# Mutating a nanobody against bacterial thioredoxin

The target is bacterial thioredoxin: MVQVVSQENFADSIASGLVLIDFFAEWCGPCKMLTPVLEALAAELPHVTILKVDIDSSPRPAEQYSVSSIPTLILFKDGKEVERSVGLKDKDSLIKLISKHQ

The starting nanobody, numbered sequentially along its chain: QVQLVESGGGSVQAGGSLRLSCAASGSTSSILLMGWFRQAPGKEREGVAALFRSSGSTYYANSVKGRFTVSLDNAKNTVYLQMNSLKPEDTALYYCAAVEEDDDGDSYEAERFYWGQGTQVTVSA

The two are predicted to dock like this:
């Protein structure tokens, strides 16, 4: 179950470990299709925290990281962006991206 | 431009099966993903199943896992949804969807999204 993070909790949520953030909006069709992919990914990689940020209710993280299209996934390691992926990707593609930073 | 035409909807008793088809035509070479959404009366449209074209990977909503199977015939650009063990709560208008790579770059959405017109599925108790 992939949790949605509020704007006020965002900084704490990415502060340590491997955290994958999905920037989405409710009006975004492709974003809705990414959700089951992320649930499958979370089940396979329990050491990675996977969270979502709604750009409409929580616009500042998207502004801070220059998210210019959705969906966008950003991988943080100990609070620092180490990868980003724009658009829909399947689970295996995301695993390959994450494995570079374990 | 991508055009999507659904077929295979109908009425069935609870516990029954139906198979939906969705043929894609037009500029199909850039399609990344095909899938299915549904909208029950008085509810928002929800994702049901998705299939990534290049990898063949499939993903399902929790409410349909184990009962529905999505598959693709690449030669025909046709996606199928096999629906088994149907329940009255599966009653909905089912929409085919396709996602293509957006090479335009002027949209906040990373991809382009296309809908079919929908096919009705009705499951009687």
């Amino acid at each position: 179950m992939v949790q949605v993070v509020s704007q006020e909790n965002f900084a704490d949520s990415i502060a340590s470990g491997l955290v994958l953030i999905d920037f989405f909006a409710e009006w975004c069709g492709p974003c809705k299709m990414l959700t089951p992919v992320l649930e499958a990914l979370a089940a396979e990689l329990p050491h990675v925290t996977i969270l979502k940020v709604d750009i409409d209710s929580s616009p500042r993280p998207a502004e801070q990281y220059s998210v210019s299209s959705i969906p966008t996934l950003i991988l943080f390691k100990d609070g620092k962006e180490v990868e980003r992926s724009v658009g829909l990707k399947d689970k295996d593609s995301l695993i390959k991206l994450i494995s570079k930073h374990q | 431009q991508v055009q999507l035409v659904e077929s295979g909807g109908g009425s069935v008793q609870a516990g029954g099966s139906l198979r939906l088809s969705c043929a894609a035509s037009g500029s199909t070479s850039s399609i990344l993903l095909m899938g299915w959404f549904r909208q029950a009366p008085g509810k928002e449209r929800e994702g049901v199943a998705a299939l990534f074209r290049s990898s063949g990977s499939t993903y399902y909503a929790n409410s349909v896992k184990g009962r529905f199977t999505v598959s693709l015939d690449n030669a025909k650009n046709t996606v199928y949804l096999q629906m088994n063990s149907l329940k009255p709560e599966d009653t909905a208008l089912y929409y085919c969807a396709a996602v293509e790579e957006d090479d335009d770059g002027d949209s906040y959405e990373a991809e382009r999204f296309y809908w079919g017109q929908g096919t009705q599925v009705t499951v009687s108790a």

All structures and effects on binding here are computed predictions, and none has been checked by experiment.

## CDR2 and the target's L88–D90 loop

The first mutant carries S55A in the binder's CDR2, where the serine hydrogen-bonds to target D90. Given S55A, the binder is predicted to bind the target about as well as before. The alanine only grazes D90, so this hydrogen bond appears dispensable, perhaps because water can replace it. The starting design remains the baseline.

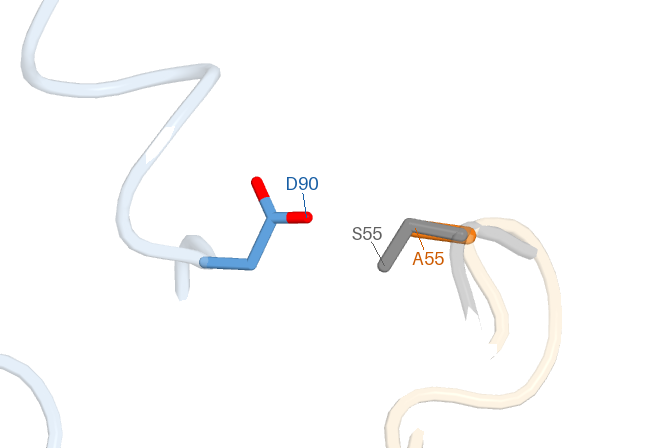
Binder S55A beside target D90, with the old side chain in gray, the new one in orange and the target in blue. Each close-up shows one of several predicted models, with close polar atoms joined by dashes; the text counts only contacts that most of the models share.

F52H changes a CDR2 phenylalanine that rests against target V37, L88, K89 and D90. Against the baseline, F52H is expected to lose on binding. The mutant cannot be placed reliably, so its contacts are unknown. Histidine is smaller and more polar, and probably makes a poorer partner for the nonpolar parts of this patch.

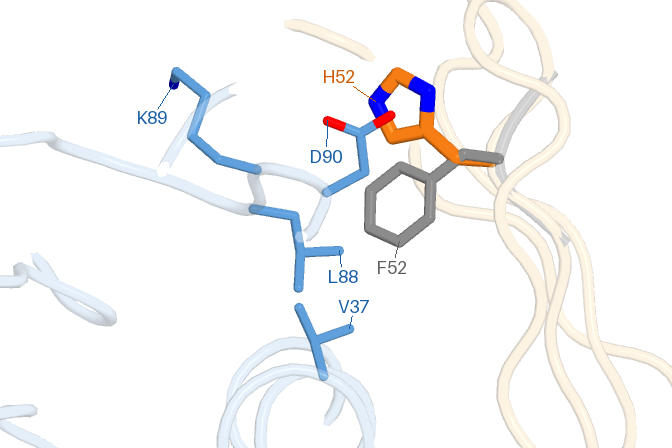
F52H laid onto the baseline pose, with target V37, L88, K89 and D90.

V99A shortens a CDR3 valine that touches target L88. The affinity prediction is a large improvement over the baseline. Alanine makes only glancing contact with L88, while binder S57 gains a hydrogen bond to target D90 and binder E109 gains contact with target C28. Removing two methyl groups may let the surrounding loops settle closer to the target. V99A is carried forward.

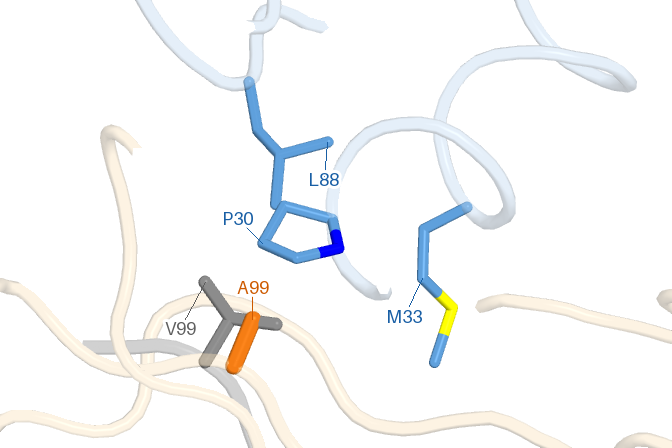
V99A with target P30, M33 and L88.

## Around target M33, V37 and L88

G35R puts arginine in place of a CDR1 glycine that just brushes target M33. With G35R, the binder is predicted to bind far worse. No dependable bound structure emerges. A long, charged side chain probably finds neither room nor a suitable partner beside the methionine.

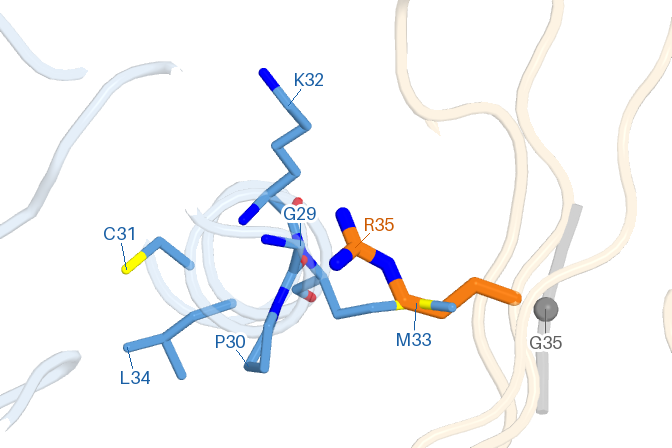
G35R laid onto the baseline pose, with target residues G29 through L34.

F52G removes the binder ring that covers target V37, L88, K89 and D90. Compared with the baseline, it loses heavily on predicted binding. The modeled placement is uncertain, but glycine would leave this patch uncovered and could also make CDR2 more flexible.

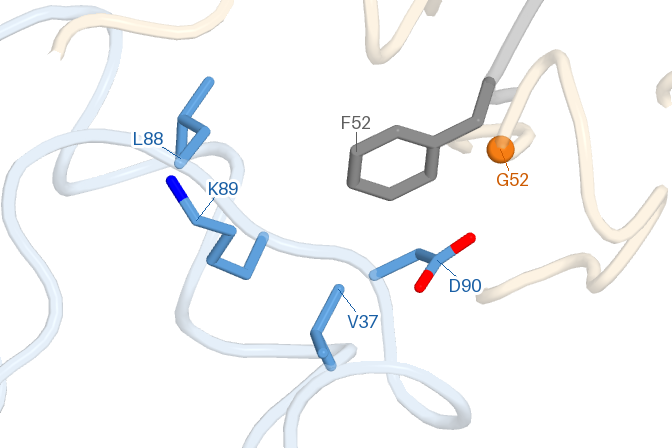
F52G with target V37, L88, K89 and D90.

A99F enlarges the binder alanine that lightly touches target L88. Predicted affinity declines steeply from the baseline, and the mutant has no well-defined position on the target. Alanine is favored over both valine and phenylalanine here, which suggests that space is tight.

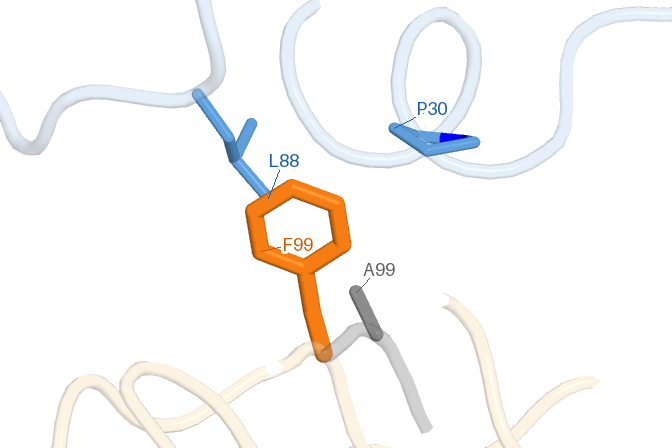
A99F with target P30 and L88.

Y59F+E111T changes two binder loops. Y59 in CDR2 lies against target P36, V37, A40, D90 and K91 and hydrogen-bonds to the K91 backbone. Binder E111 in CDR3 touches target P30, G87 and L88 and hydrogen-bonds to the L88 backbone. Given both mutations, the binder is expected to bind much worse. The new contacts are unresolved. Phenylalanine lacks the hydroxyl and threonine lacks glutamate's reach, so either could forfeit a bond to the target backbone.

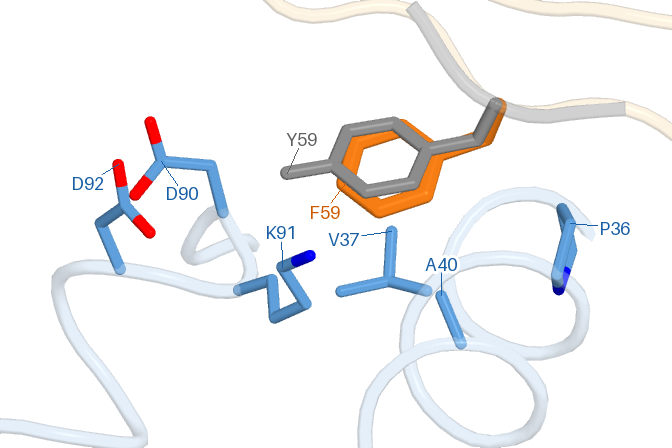
Y59F laid onto the baseline pose, with target P36, V37, A40 and D90 through D92.

S57F+A97D replaces binder S57, which hydrogen-bonds to target D90, and binder A97, which skims target M33. Against the baseline, the pair is predicted to lose on binding by a wide margin. No trustworthy complex is obtained. The phenylalanine side chain cannot supply serine's hydrogen bond, and aspartate brings a charge near a nonpolar methionine. Either or both could be responsible.

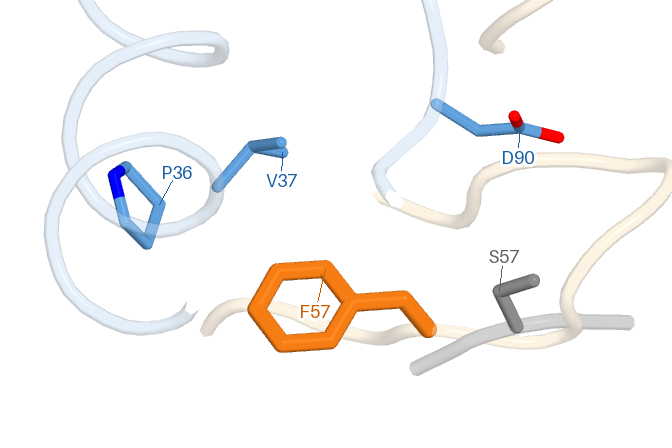
S57F with target P36, V37 and D90.

## The target's W27–P30 loop, I70 and the CDR2 contacts

F113L alters the CDR3 ring that sits against target G29, P30 and M33. Expected affinity falls far below the baseline. The bound arrangement is uncertain. Leucine is still hydrophobic, so this surface seems to need a particular shape as well, plausibly a flat face that can lie over glycine and proline.

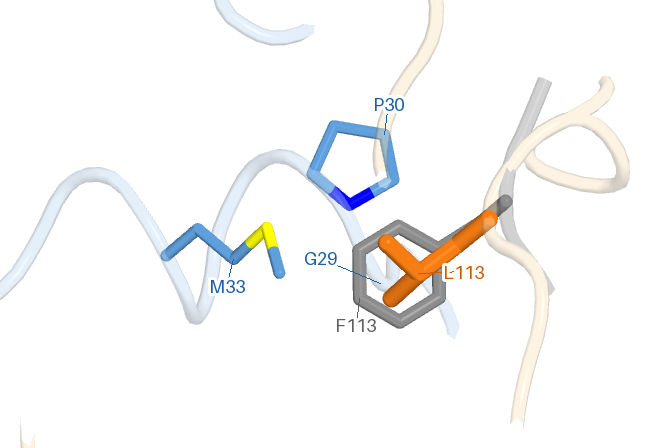
F113L with target G29, P30 and M33.

S57H+E109Y introduces two rings. Binder S57 hydrogen-bonds to target D90, while binder E109 touches target W27 and C28 and hydrogen-bonds to the G29 backbone. With these mutations, the binder is predicted to bind worse.

H57 keeps the bond to target D90 and also leans against it. Y109 still touches target W27 and C28 but lacks the bond to G29. Elsewhere, binder Y59 gains a hydrogen bond to target D90, binder L33 loses contact with target L88, and binder Y108 loses both its contact with target S69 and its bond to the V67 backbone. The losses apparently outweigh the gains, though neither mutation can be singled out.

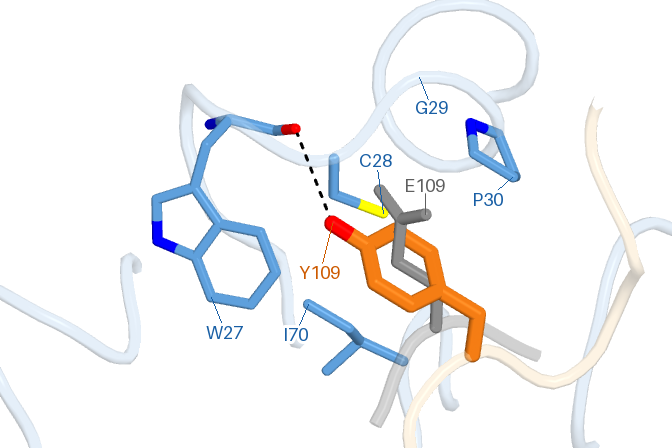
E109Y with target W27, C28, G29, P30 and I70.

Y59E+Y108N replaces two binder tyrosines. Y59 spans target P36, V37, A40, D90 and K91 and bonds to the K91 backbone. Binder Y108 in CDR3 touches target W27, I55, S68, S69 and I70, hydrogen-bonds to the V67 backbone, and pairs its own backbone with that of I70. Set against the baseline, this mutant is expected to lose badly on binding. Its position on the target is unclear. Two smaller polar side chains probably give up much of that contact surface, but their separate effects are unknown.

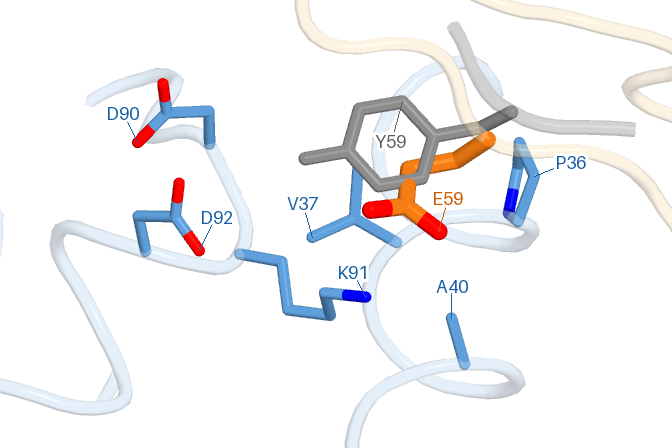
Y59E with target P36, V37, A40 and D90 through D92.

F52L substitutes a branched side chain for the binder ring next to target V37, L88, K89 and D90. Computed affinity shows a large decline from the baseline, with no reliable structure to inspect. Histidine, glycine and leucine all fall short here, suggesting that the patch prefers a large, nonpolar aromatic ring.

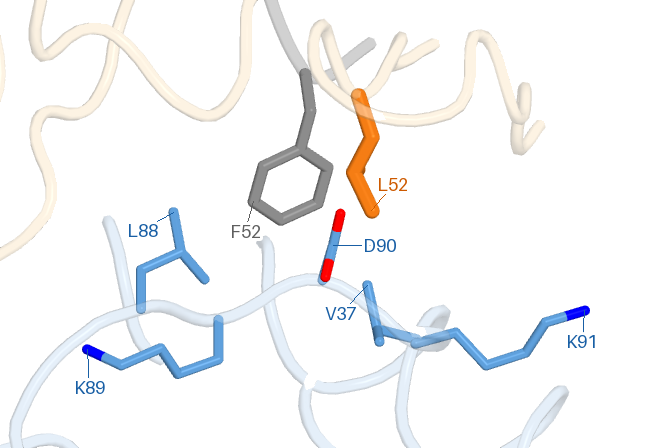
F52L with target V37 and L88 through K91.

Y108T changes only the binder tyrosine that contacts target W27, I55 and the V67–I70 stretch. If the binder is given Y108T, it is expected to bind far worse. The prediction does not settle on a binding mode. Threonine is short and branches close to the backbone, so it may lose reach or disturb the backbone pairing with target I70.

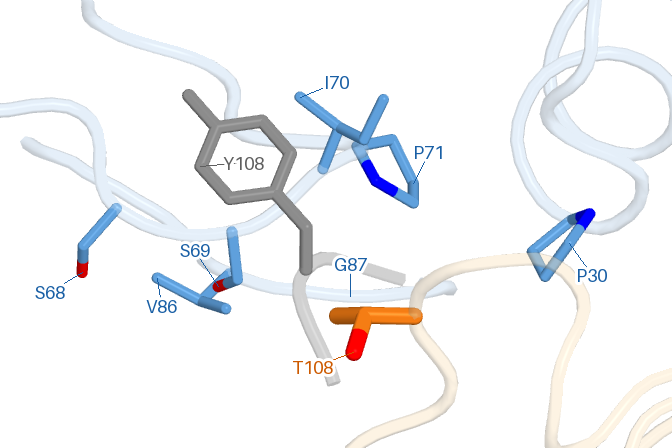
Y108T laid onto the baseline pose, with target P30, S68 through P71, V86 and G87.

## CDR1 and CDR3, from target M33 to I70

L33V trims a CDR1 leucine that touches target M33 and L88. Against the baseline, L33V is predicted to win on binding. Valine keeps both partners, so the contacts alone do not explain the gain. A more compact hydrophobic side chain may simply fit more comfortably. The baseline now carries L33V+V99A.

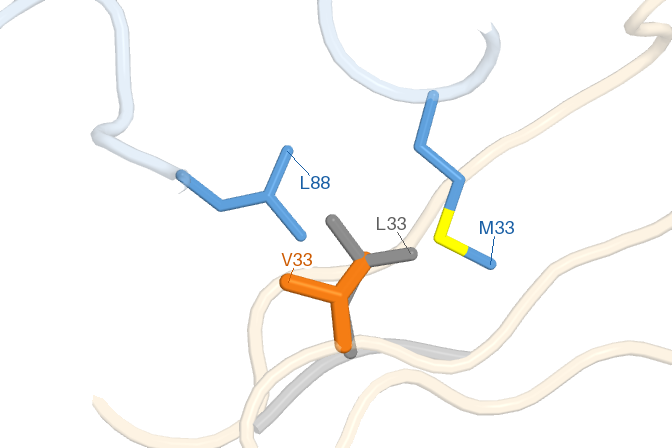
L33V with target M33 and L88.

A110M+F113Q changes two CDR3 residues. Binder A110 shares a backbone-to-backbone hydrogen bond with target I70, and binder F113 covers target G29, P30 and M33. Given this pair, the binder is predicted to bind much worse. No contacts can be assigned with confidence. Methionine could crowd the backbone pairing and glutamine removes a nonpolar ring, but this mutant cannot separate those possibilities.

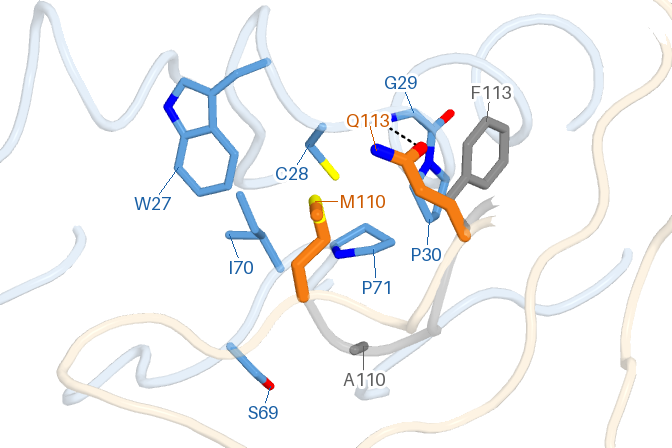
A110M+F113Q with target W27 through P30 and S69 through P71.

F113Y adds a hydroxyl to the binder ring facing target G29, P30 and M33. Relative to the baseline, it is expected to lose heavily on binding. Tyrosine retains those partners, but other contacts shift. Binder A99 gains contact with target P30, and binder S107 forms a backbone-to-backbone bond with target S68. Meanwhile, binder Y108 loses its contact with target S68 and its backbone pairing with I70, and binder E109 loses contact with target W27. Accommodating the hydroxyl may push CDR3 out of its preferred alignment.

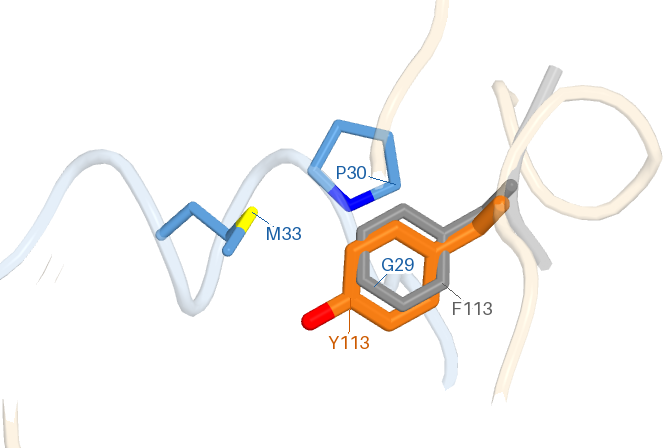
F113Y with target G29, P30 and M33.

E109N shortens and neutralizes a binder glutamate that, in this baseline, touches target W27, C28 and P30 and hydrogen-bonds to the G29 backbone. Computed affinity drops sharply from the baseline. Asparagine holds no consistent contact with the target. Binder S57 also loses its bond to target D90, and binder Y108 loses contact with target I55 and S68. Glutamate's reach to the target backbone may help position the wider interface.

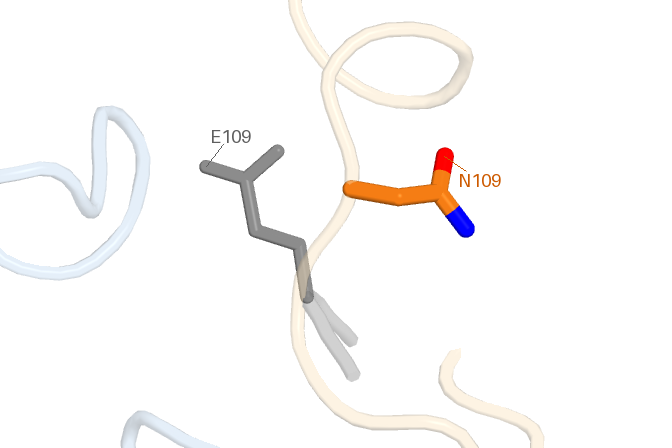
E109N with the old binder laid onto the new pose, where no target residue is near enough to draw.

A50G+Y108R combines a CDR2 mutation with one in CDR3. Binder A50 has no lasting contact with the target. Binder Y108 touches target W27, I55, S68, S69 and I70 and hydrogen-bonds to the backbones of V67 and I70. Given A50G+Y108R, the binder is predicted to bind the target better, and both mutations join the baseline.

G50 likewise has no regular target partner. R108 gives up the tyrosine's side-chain contacts, but its backbone keeps the pairing with target I70 and adds a hydrogen bond to S69. Binder S57 now also rests against target D90, while binder F52 loses target V37 and binder Y59 loses target A40 and D90. These shifts do not clearly explain the gain, and neither mutation can be credited alone.

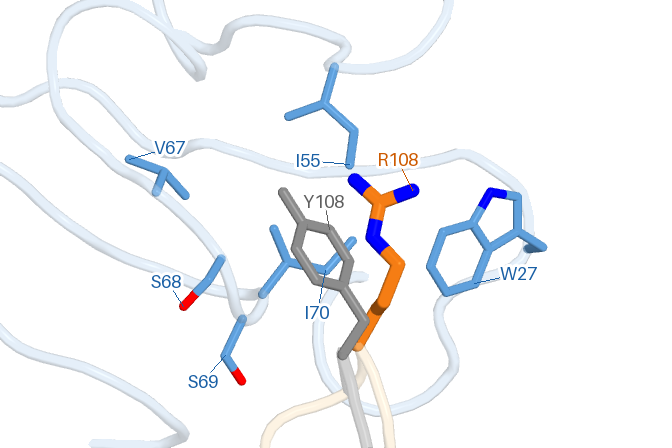
Y108R with target W27, I55 and V67 through I70.

## The interface as a whole

The best design carries L33V+A50G+V99A+Y108R. Its interface is modeled with confidence, and it is predicted to bind far better than the starting nanobody.

Its sequence is: QVQLVESGGGSVQAGGSLRLSCAASGSTSSILVMGWFRQAPGKEREGVAGLFRSSGSTYYANSVKGRFTVSLDNAKNTVYLQMNSLKPEDTALYYCAAAEEDDDGDSREAERFYWGQGTQVTVSA

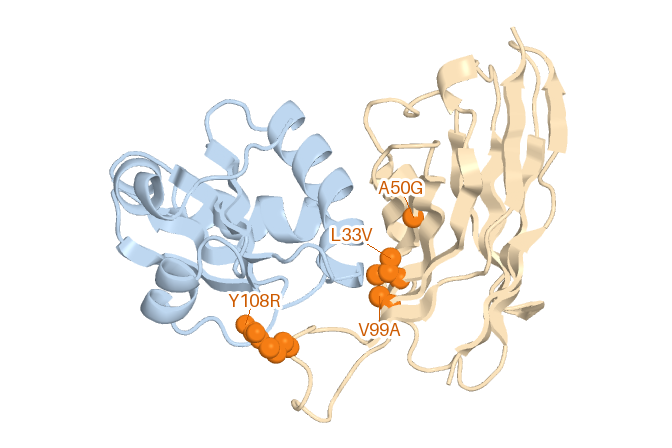
The final complex, with the target in pale blue, the binder in pale orange and the side chains that differ from the start as orange spheres.

The predictions favor a CDR3 that grips the target's backbone. Binder residues 108 and 110 use their own backbones to bond with target S69 and I70, while binder E109 and E111 reach the backbones of target G29 and L88, respectively. The favored designs keep both glutamates and A110, although positions 110 and 111 are changed only in double mutants. Position 108 accommodates tyrosine, or arginine together with G50, whereas the short threonine is disfavored.

The predictions also favor two binder phenylalanines, F52 against target L88–D90 and F113 against target G29, P30 and M33. Even conservative replacements, such as leucine at either site or tyrosine at 113, are best avoided. Further aromatic contacts come from binder Y59 on target P36 and V37, framework F37 on target K32 and M33, and framework W115 on target K32. Binder S55 and S57 both hydrogen-bond to target D90, though the bond from S55 appears optional.

Near target M33 and L88, the predictions favor compact binder residues: valine at 33, glycine at 35 and alanine at 99. Added bulk there is best avoided, as is the long, charged arginine at 35.